# Side-Chain Swaps in a Nanobody Against a *Pseudomonas* DUF2024 Protein

The target is a DUF2024 domain-containing protein from *Pseudomonas*.

Target sequence: MTLKVYDTHVRTQDGRYLHFDVLIDRNDQAFAQACARRFLAEQGIEDQDIILNDCRFCHVEPGNPAVDEAIARQGFFVLKLQGCEA

Starting nanobody, numbered sequentially: EVQLVESGGGVVQPGGSLRLSCAASGFTLSDYGMYWYRQAAGIERELIAAIFRRGNPIYVDSVKGRFTISRDNSENTMYLQMNSLRAEDTGLYYCARPPSSGGGDYDEDDLIWGQGTLVTVSS

Backbone model:
């Protein structure tokens, strides 16, 4: 599987900054953005709390078993880089 | 033969609701991720909603909160409940399946498409 990596930067109204990658199996900007919002909801961040959501295609990389399984199961994988809760 | 058949389209006033159906044959729907796309006149098809094996729906911003994707595995059918319809929701609605159940490299041309069902939102 070739992973499509979407570099995502989020700023919230209360001053949080989040940086994470959205990894998906298809070249689809709108789907990547939808996955990012799904992840943000899991982080307790709803649409009305977001002042910036910058999600852009970055590069491709080879798949691995853990990420491939997450994509088959739920459609995406998130690599947390900064500001994300565990 | 793998086949997808959409139904449930029609003419509805703004603020109205419709439920679209996507009947699958030739494969078990619950083994695959499944998508809803729509196409307005003169523009590309756009992915609007997806549901995966774990029932974990994903919606693009333009439909989030108004549309609900679901499936009934006993009927091998996927649904799109569309509420609070707007004029910009007018278009041909397609369901689609990836070429395989396990993920992989593919473009939209590689998907298995239904024939579409027309939704018209007009006063």
């Amino acid at each position: 599987m070739t992973l499509k990596v979407y570099d995502t930067h989020v700023r919230t109204q209360d001053g949080r900054y989040l940086h994470f990658d959205v990894l998906i199996d298809r070249n689809d900007q709108a789907f990547a953005q939808a996955c990012a919002r799904r992840f943000l909801a899991e982080q307790g961040i709803e649409d009305q709390d977001i002042i910036l959501n910058d999600c852009r295609f970055c590069h491709v990389e080879p798949g691995n078993p853990a990420v491939d399984e997450a994509i088959a199961r739920q459609g995406f994988f998130v690599l947390k880089l900064q500001g994300c809760e565990a | 033969e793998v086949q997808l058949v959409e139904s449930g389209g029609g003419v509805v006033q703004p603020g109205g609701s419709l439920r679209l159906s996507c009947a699958a044959s030739g494969f078990t729907l619950s083994d695959y991720g499944m998508y809803w796309y729509r196409q307005a006149a003169g523009i590309e098809r756009e992915l609007i909603a997806a549901i995966f094996r774990r029932g974990n729906p994903i919606y693009v911003d333009s439909v989030k909160g108004r549309f609900t994707i679901s499936r009934d595995n006993s009927e091998n059918t996927m649904y799109l409940q569309m509420n609070s319809l707007r004029a910009e929701d007018t278009g041909l609605y397609y369901c689609a399946r990836p070429p395989s159940s396990g993920g992989g490299d593919y473009d939209e041309d590689d998907l298995i498409w239904g024939q579409g069902t027309l939704v018209t939102v007009s006063s």

Nothing here is measured, as all structures and effects on binding are a model's predictions.

## Trial 1

The binder swaps Tyr35→Val + Asn56→Asp have a negative predicted effect. They remove an aromatic ring from the first binding loop, CDR1, and add an acid to CDR2. Neither the start nor the variant is placed reliably on the target, so contacts offer no explanation. The start remains the current lead.

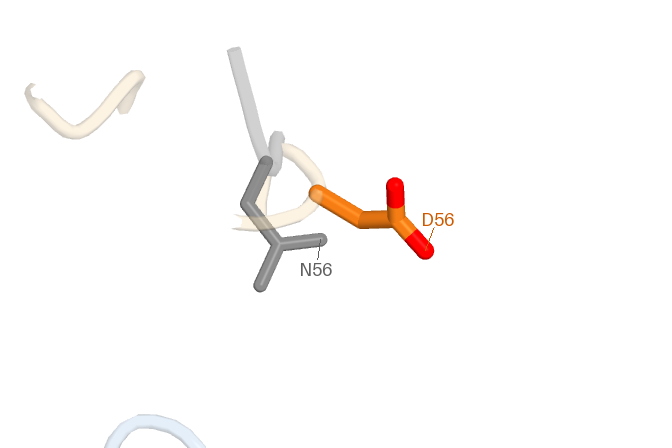
Asn56→Asp, with the old side chain gray and the new one orange; target residues, blue elsewhere, are too distant to be drawn. Each close-up shows one of several predicted models, with close polar atoms joined by dashes; the text counts only contacts that most of the models share.

## Trial 2

With Tyr59→Arg + Asp105→Thr, predicted binding is weaker. Both swaps make the binder more positive, one in CDR2 and one in CDR3, but without a dependable pose the loss cannot be traced to charge.

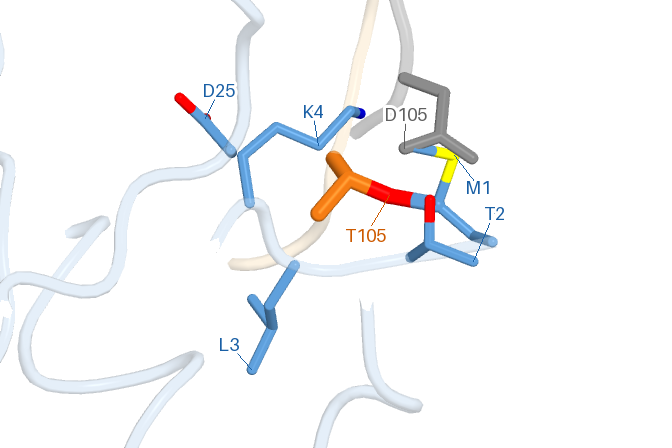
Asp105→Thr with target Met1, Thr2, Lys4 and Asp25.

## Trial 3

Asn56→Gln + Gly104→Asn also weakens predicted binding. The amide at binder position 56 lengthens, and CDR3 loses a flexible glycine. Where either side chain meets the target is uncertain.

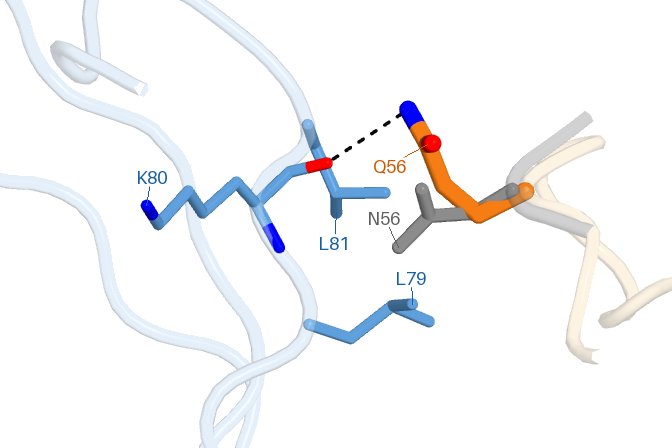
Asn56→Gln with target Leu79, Lys80 and Leu81.

## Trial 4

For Phe52→Gln + Ile58→Met, the predicted effect is negative. CDR2 trades a ring for a polar amide and a branched side chain for a more flexible one. Lost hydrophobic surface is a possible cause, though no reliable complex supports it.

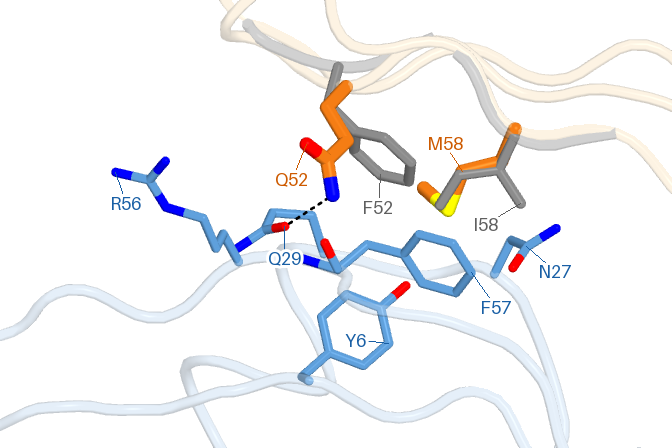
Phe52→Gln + Ile58→Met with target Tyr6, Asn27, Gln29, Arg56 and Phe57.

## Trial 5

Gly102→Val + Asp105→Arg gives weaker predicted binding. Valine restricts the CDR3 backbone and arginine reverses a charge, but the binder's placement is too uncertain to show whether either matters.

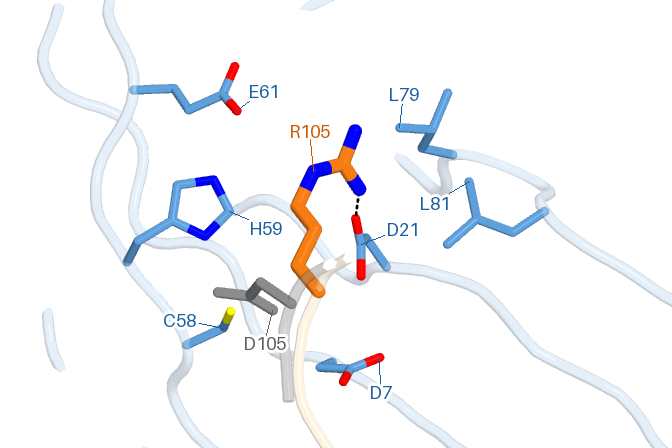
Asp105→Arg with target Asp7, Asp21, His59 and Glu61.

## Trial 6

The predicted effect of Gly102→Trp + Tyr106→Trp is negative. Adding large rings to CDR3 does not settle the binder onto a site, and the starting sequence is still the current lead.

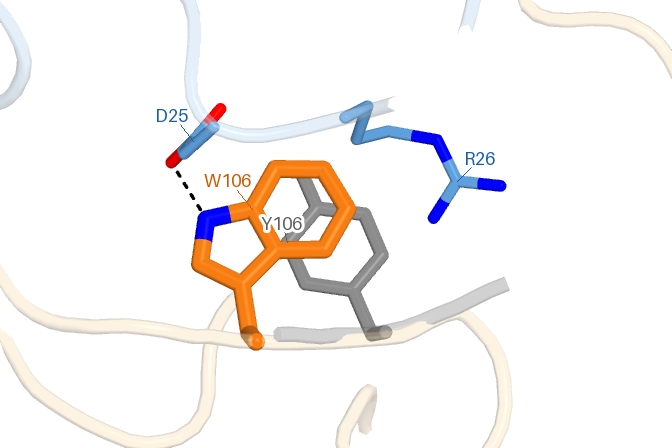
Tyr106→Trp with target Asp25 and Arg26.

## Trial 7

Asn56→Ala + Gly104→Glu makes predicted binding much stronger, and this variant becomes the current lead. The binder now adopts a well-defined pose. In CDR2, Ala56 hydrogen-bonds through its backbone to target Arg38, while Glu104 in CDR3 only grazes target Met1.

Neither new side chain makes a substantial contact, so the size of the gain is not explained. The swaps may act through loop conformation, and their contributions cannot be separated here.

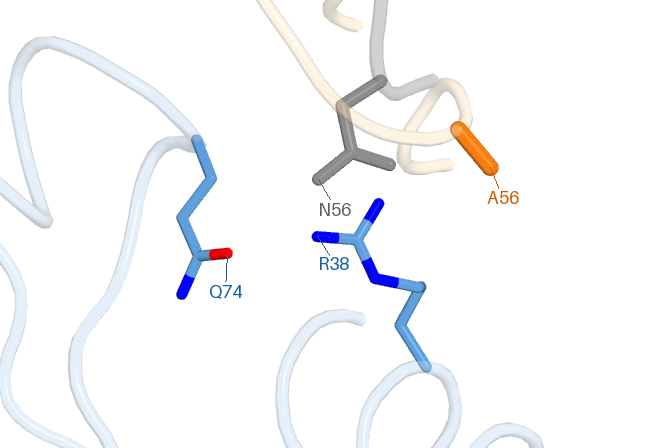
Asn56→Ala with target Arg38 and Gln74.

## Trial 8

Pro57→Tyr + Asp105→Gln has a large negative predicted effect. In the current lead, CDR3 Asp105 lies against target Met1 and hydrogen-bonds to both the backbone and side chain of target Thr2. CDR2 Pro57 merely brushes target Arg38.

The variant loses the defined pose. The longer, neutral glutamine may fit the target's N-terminus poorly, or CDR2 may lose its shape when a bulky tyrosine replaces proline.

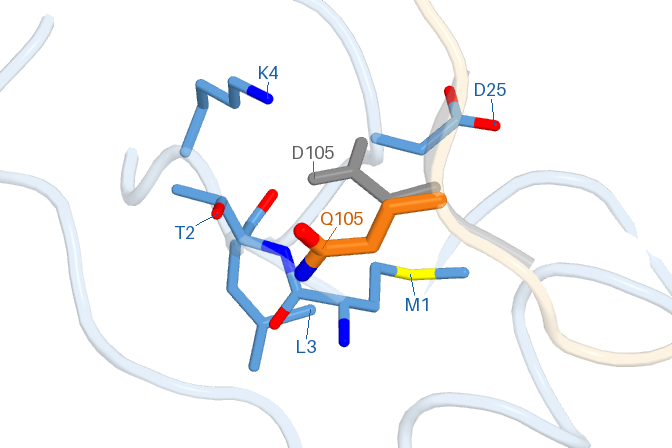
Asp105→Gln, laid onto the earlier design's pose, with target Met1, Thr2, Lys4 and Asp25.

## Trial 9

With Arg54→Gly + Glu104→Gly, predicted binding is stronger, and both swaps are carried forward. CDR2 Arg54 rests against target Arg73, bringing like charges together. Glycine keeps the backbone-to-backbone hydrogen bond with that residue and plausibly relieves the repulsion.

Binder position 104 returns to its starting glycine and lightly touches target Met1 and Asp25, so this pose does not need the glutamate. Elsewhere, binder Phe52 gains packing with target Arg73, as does binder Tyr106 with target Asp25. Binder Asp105 exchanges its packing against target Met1 for a salt bridge to target Lys4.

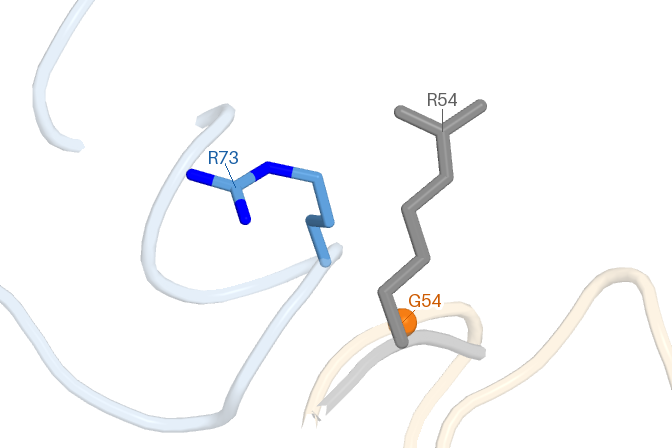
Arg54→Gly with target Arg73.

## Trial 10

Arg53→Lys + Ala56→Asn + Pro57→Ala, all in CDR2, leaves predicted binding about the same, and the current lead stands. Lys53 sits against target Ala72 but lacks the arginine's salt bridge to target Glu69 and backbone bond to target Arg73. Asn56 hydrogen-bonds to target Arg38 and to the backbone of target Gln74, while position 57 stays marginal.

These gains may offset the losses. Asparagine, the starting residue at 56, is evidently compatible with the pose in this setting.

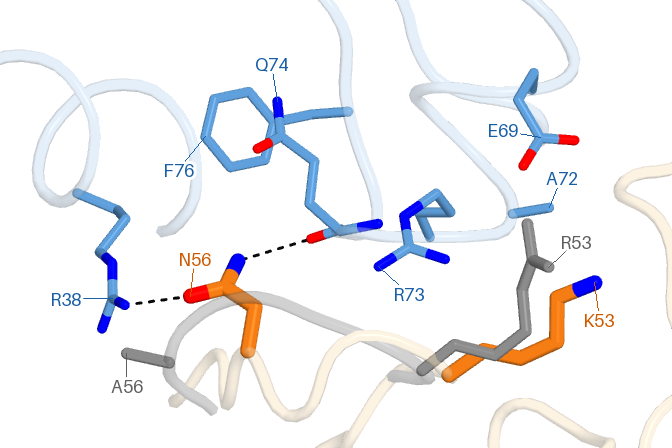
Arg53→Lys + Ala56→Asn with target Arg38, Glu69, Ala72, Arg73 and Gln74.

## Trial 11

After Phe52→Thr + Arg53→Phe + Tyr59→Val, predicted binding is much weaker. In the current lead, Phe52 nestles among target Phe31, Arg73, Gln74 and Gly75, Arg53 pairs with target Glu69, and Tyr59 scarcely reaches target Ala34.

The variant cannot be placed reliably. Threonine covers less surface than a ring, and phenylalanine cannot form a salt bridge, which makes positions 52 and 53 the likelier causes, although neither is isolated.

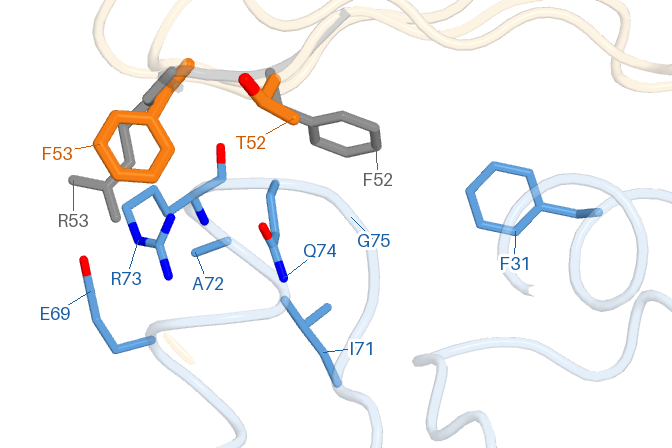
Phe52→Thr + Arg53→Phe, laid onto the earlier design's pose, with target Phe31, Glu69 and Ile71 through Gly75.

## Trial 12

The predicted effect of Gly54→Asp + Gly102→Ala + Glu108→Asp is positive, making this the current lead. Binder Asp54 retains the backbone bond to target Arg73, forms salt bridges with target Arg38 and Arg73, and lies against target Arg73 and Gln74. An acid appears to complement this basic patch.

In CDR3, Asp108 pairs with target Arg26, whereas the longer glutamate has no steady partner. Ala102 only skims target Ala72. Binder Asp105 regains its contacts with target Met1 and the Thr2 backbone but releases target Lys4. The new charge pairs probably contribute, though no single swap can be credited.

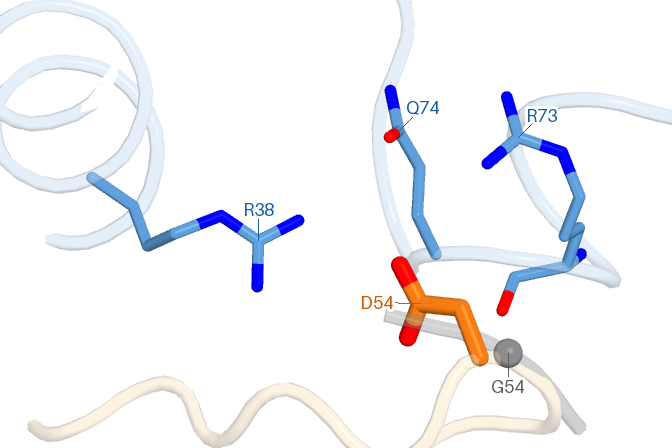
Gly54→Asp with target Arg38, Arg73 and Gln74.

## Trial 13

Phe52→Asn + Arg53→Asp makes predicted binding far weaker. The swaps remove the ring that meets target Phe31, Gln74 and Gly75, and put an acid where arginine pairs with target Glu69. No trustworthy pose remains. Lost packing and charge repulsion are both plausible, and as in trial 11, the two binder positions change together.

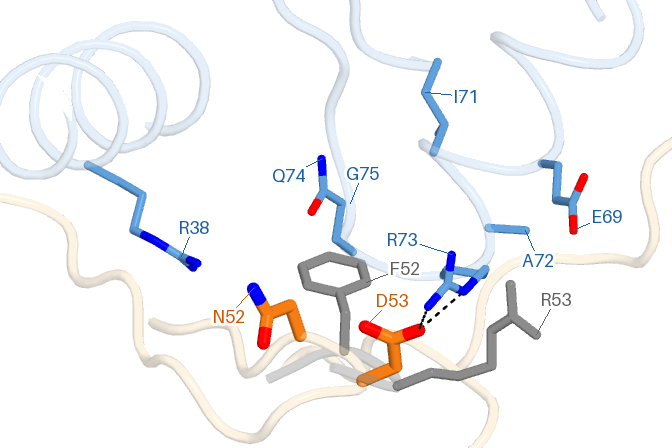
Phe52→Asn + Arg53→Asp with target Arg38, Glu69 and Ile71 through Gly75.

## Trial 14

Phe52→Tyr + Gly104→Tyr has a roughly neutral predicted effect and is not kept. Tyr52 preserves the phenylalanine's contacts and adds packing with target Arg73, suggesting that the ring is the useful feature and a hydroxyl is tolerated. Despite its bulk, Tyr104 makes only glancing contact with target Met1 and Asp25.

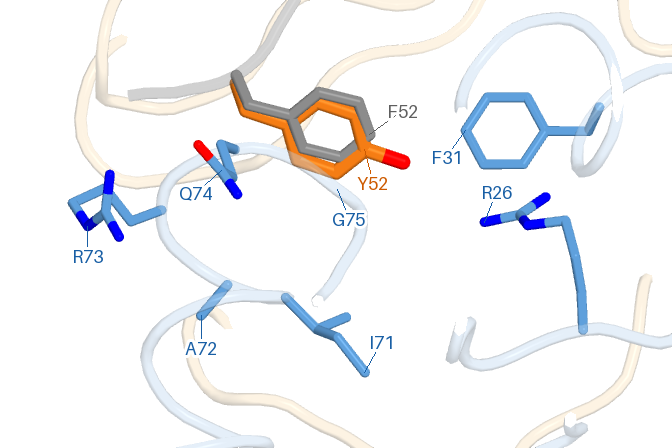
Phe52→Tyr with target Arg26, Phe31 and Ile71 through Gly75.

## Trial 15

Predicted binding is essentially unchanged by Phe52→Tyr + Tyr106→Asn, so the current lead stays. Tyr52 again takes over the phenylalanine's partners. In CDR3, Asn106 keeps a hydrogen bond to target Asp25 and adds packing and a backbone bond there, while binder Asp105 loses its bonds to target Thr2. The loop seems to trade one attachment for another.

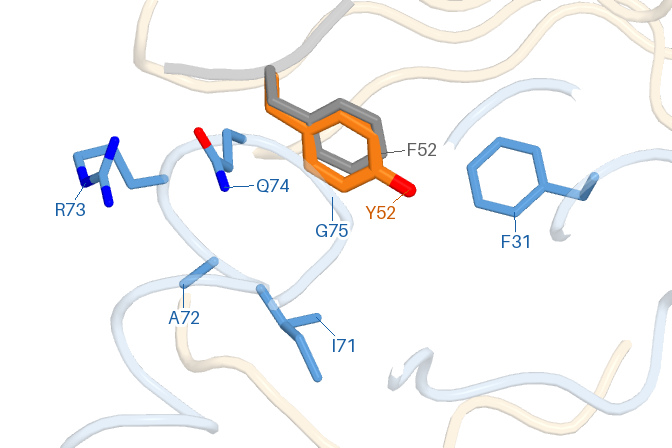
Phe52→Tyr with target Phe31 and Ile71 through Gly75.

## Trial 16

For Asp54→Arg + Gly104→Ile, the predicted effect is negative. Arg54 keeps the backbone bond but forfeits the salt bridges to target Arg38 and Arg73, and again places a positive charge beside the latter. Ile104, like glycine, hardly meets target Met1. Charge reversal at 54 is therefore the likelier cause, in agreement with trials 9 and 12.

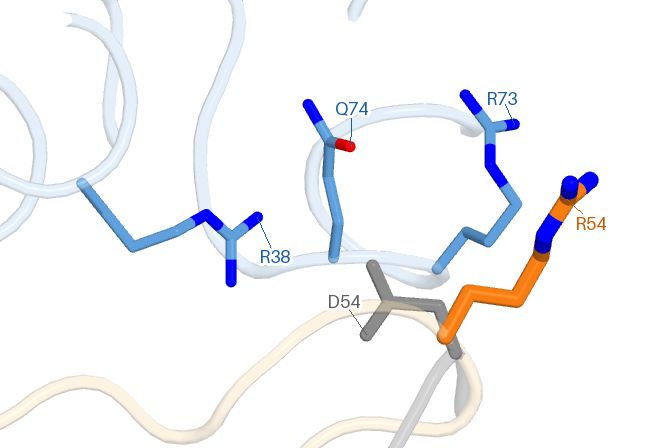
Asp54→Arg with target Arg38, Arg73 and Gln74.

## Trial 17

Ser101→Asn + Gly104→Pro makes little difference to predicted binding and is set aside. In CDR3, position 101 loses a faint contact with target Ala72, and Pro104 hydrogen-bonds through its backbone to target Thr2. Binder Asp105 meanwhile loses its hold on target Met1 and the Thr2 backbone, which may cancel the gain.

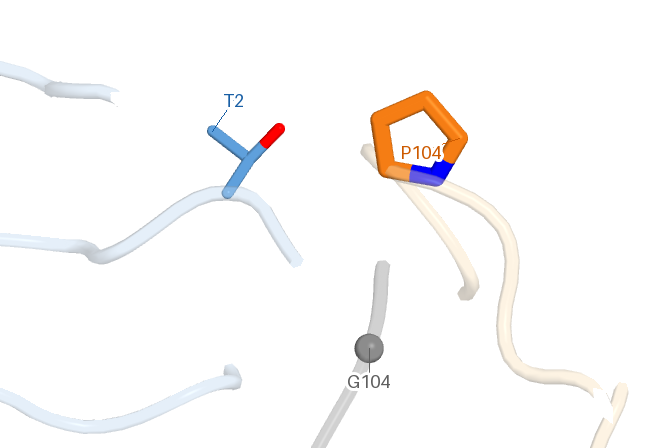
Gly104→Pro with target Thr2, the old binder laid onto the new pose.

## Trial 18

With Phe52→Tyr + Pro57→Ala, predicted binding stays level, and the current lead is retained. Tyr52 adds packing with target Arg73, and binder Ala56 with target Gln74. Target Arg38 now bonds to the backbone of binder Ala57 instead of Ala56 and loses its salt bridge to binder Asp54. That bridge thus appears replaceable by other contacts.

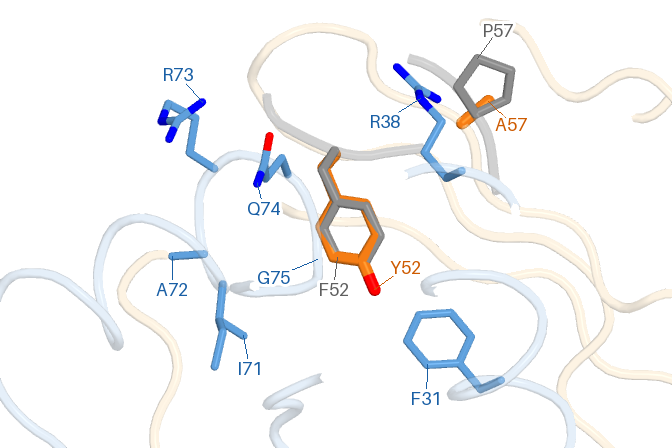
Phe52→Tyr + Pro57→Ala with target Phe31, Arg38 and Ile71 through Gly75.

## The resulting design

The best design is that of trial 12, with predicted binding much stronger than at the start and a confidently modelled interface. Its net swaps are Arg54→Asp + Asn56→Ala + Gly102→Ala + Glu108→Asp.

Final sequence: EVQLVESGGGVVQPGGSLRLSCAASGFTLSDYGMYWYRQAAGIERELIAAIFRDGAPIYVDSVKGRFTISRDNSENTMYLQMNSLRAEDTGLYYCARPPSSAGGDYDDDDLIWGQGTLVTVSS

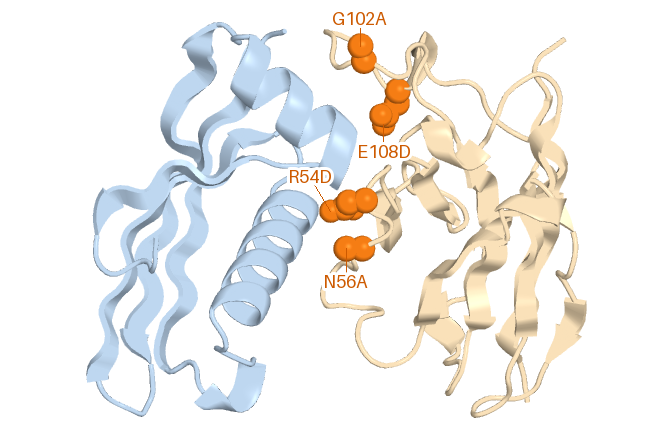
The final complex, with the target pale blue, the binder pale orange and side chains that differ from the start as orange spheres.

## What the target asks of a binder

The predictions favor an interface centered on CDR2. Binder position 52 suits an aromatic ring, phenylalanine or tyrosine, against target Phe31, Gln74 and Gly75. Position 53 suits a basic residue, with arginine reaching target Glu69, and position 54 suits aspartate beside target Arg38 and Arg73. Binder Ala56 bonds through its backbone, and Ile58 supplies hydrophobic packing against target Phe31, Ala34, Cys35 and Phe76.

In CDR3, the predictions favor polar partners: Asp105 for target Thr2, a hydrogen-bonding residue at 106 for target Asp25, and Asp108 for target Arg26. Binder position 104 tolerates varied side chains.

Binder Tyr35, Tyr37 and Leu47 also meet target Arg26. Framework Val60, Asp61 and Lys64 meet target Ala30, Arg37 and Asp47, respectively, though no trial isolates these contacts.

The predictions argue against a positive charge at binder position 54, against losing the ring at 52 together with the base at 53, and against pairing tyrosine at 57 with glutamine at 105. Because every trial combines swaps, these preferences remain inferences, with the most consistent support at positions 52 to 54.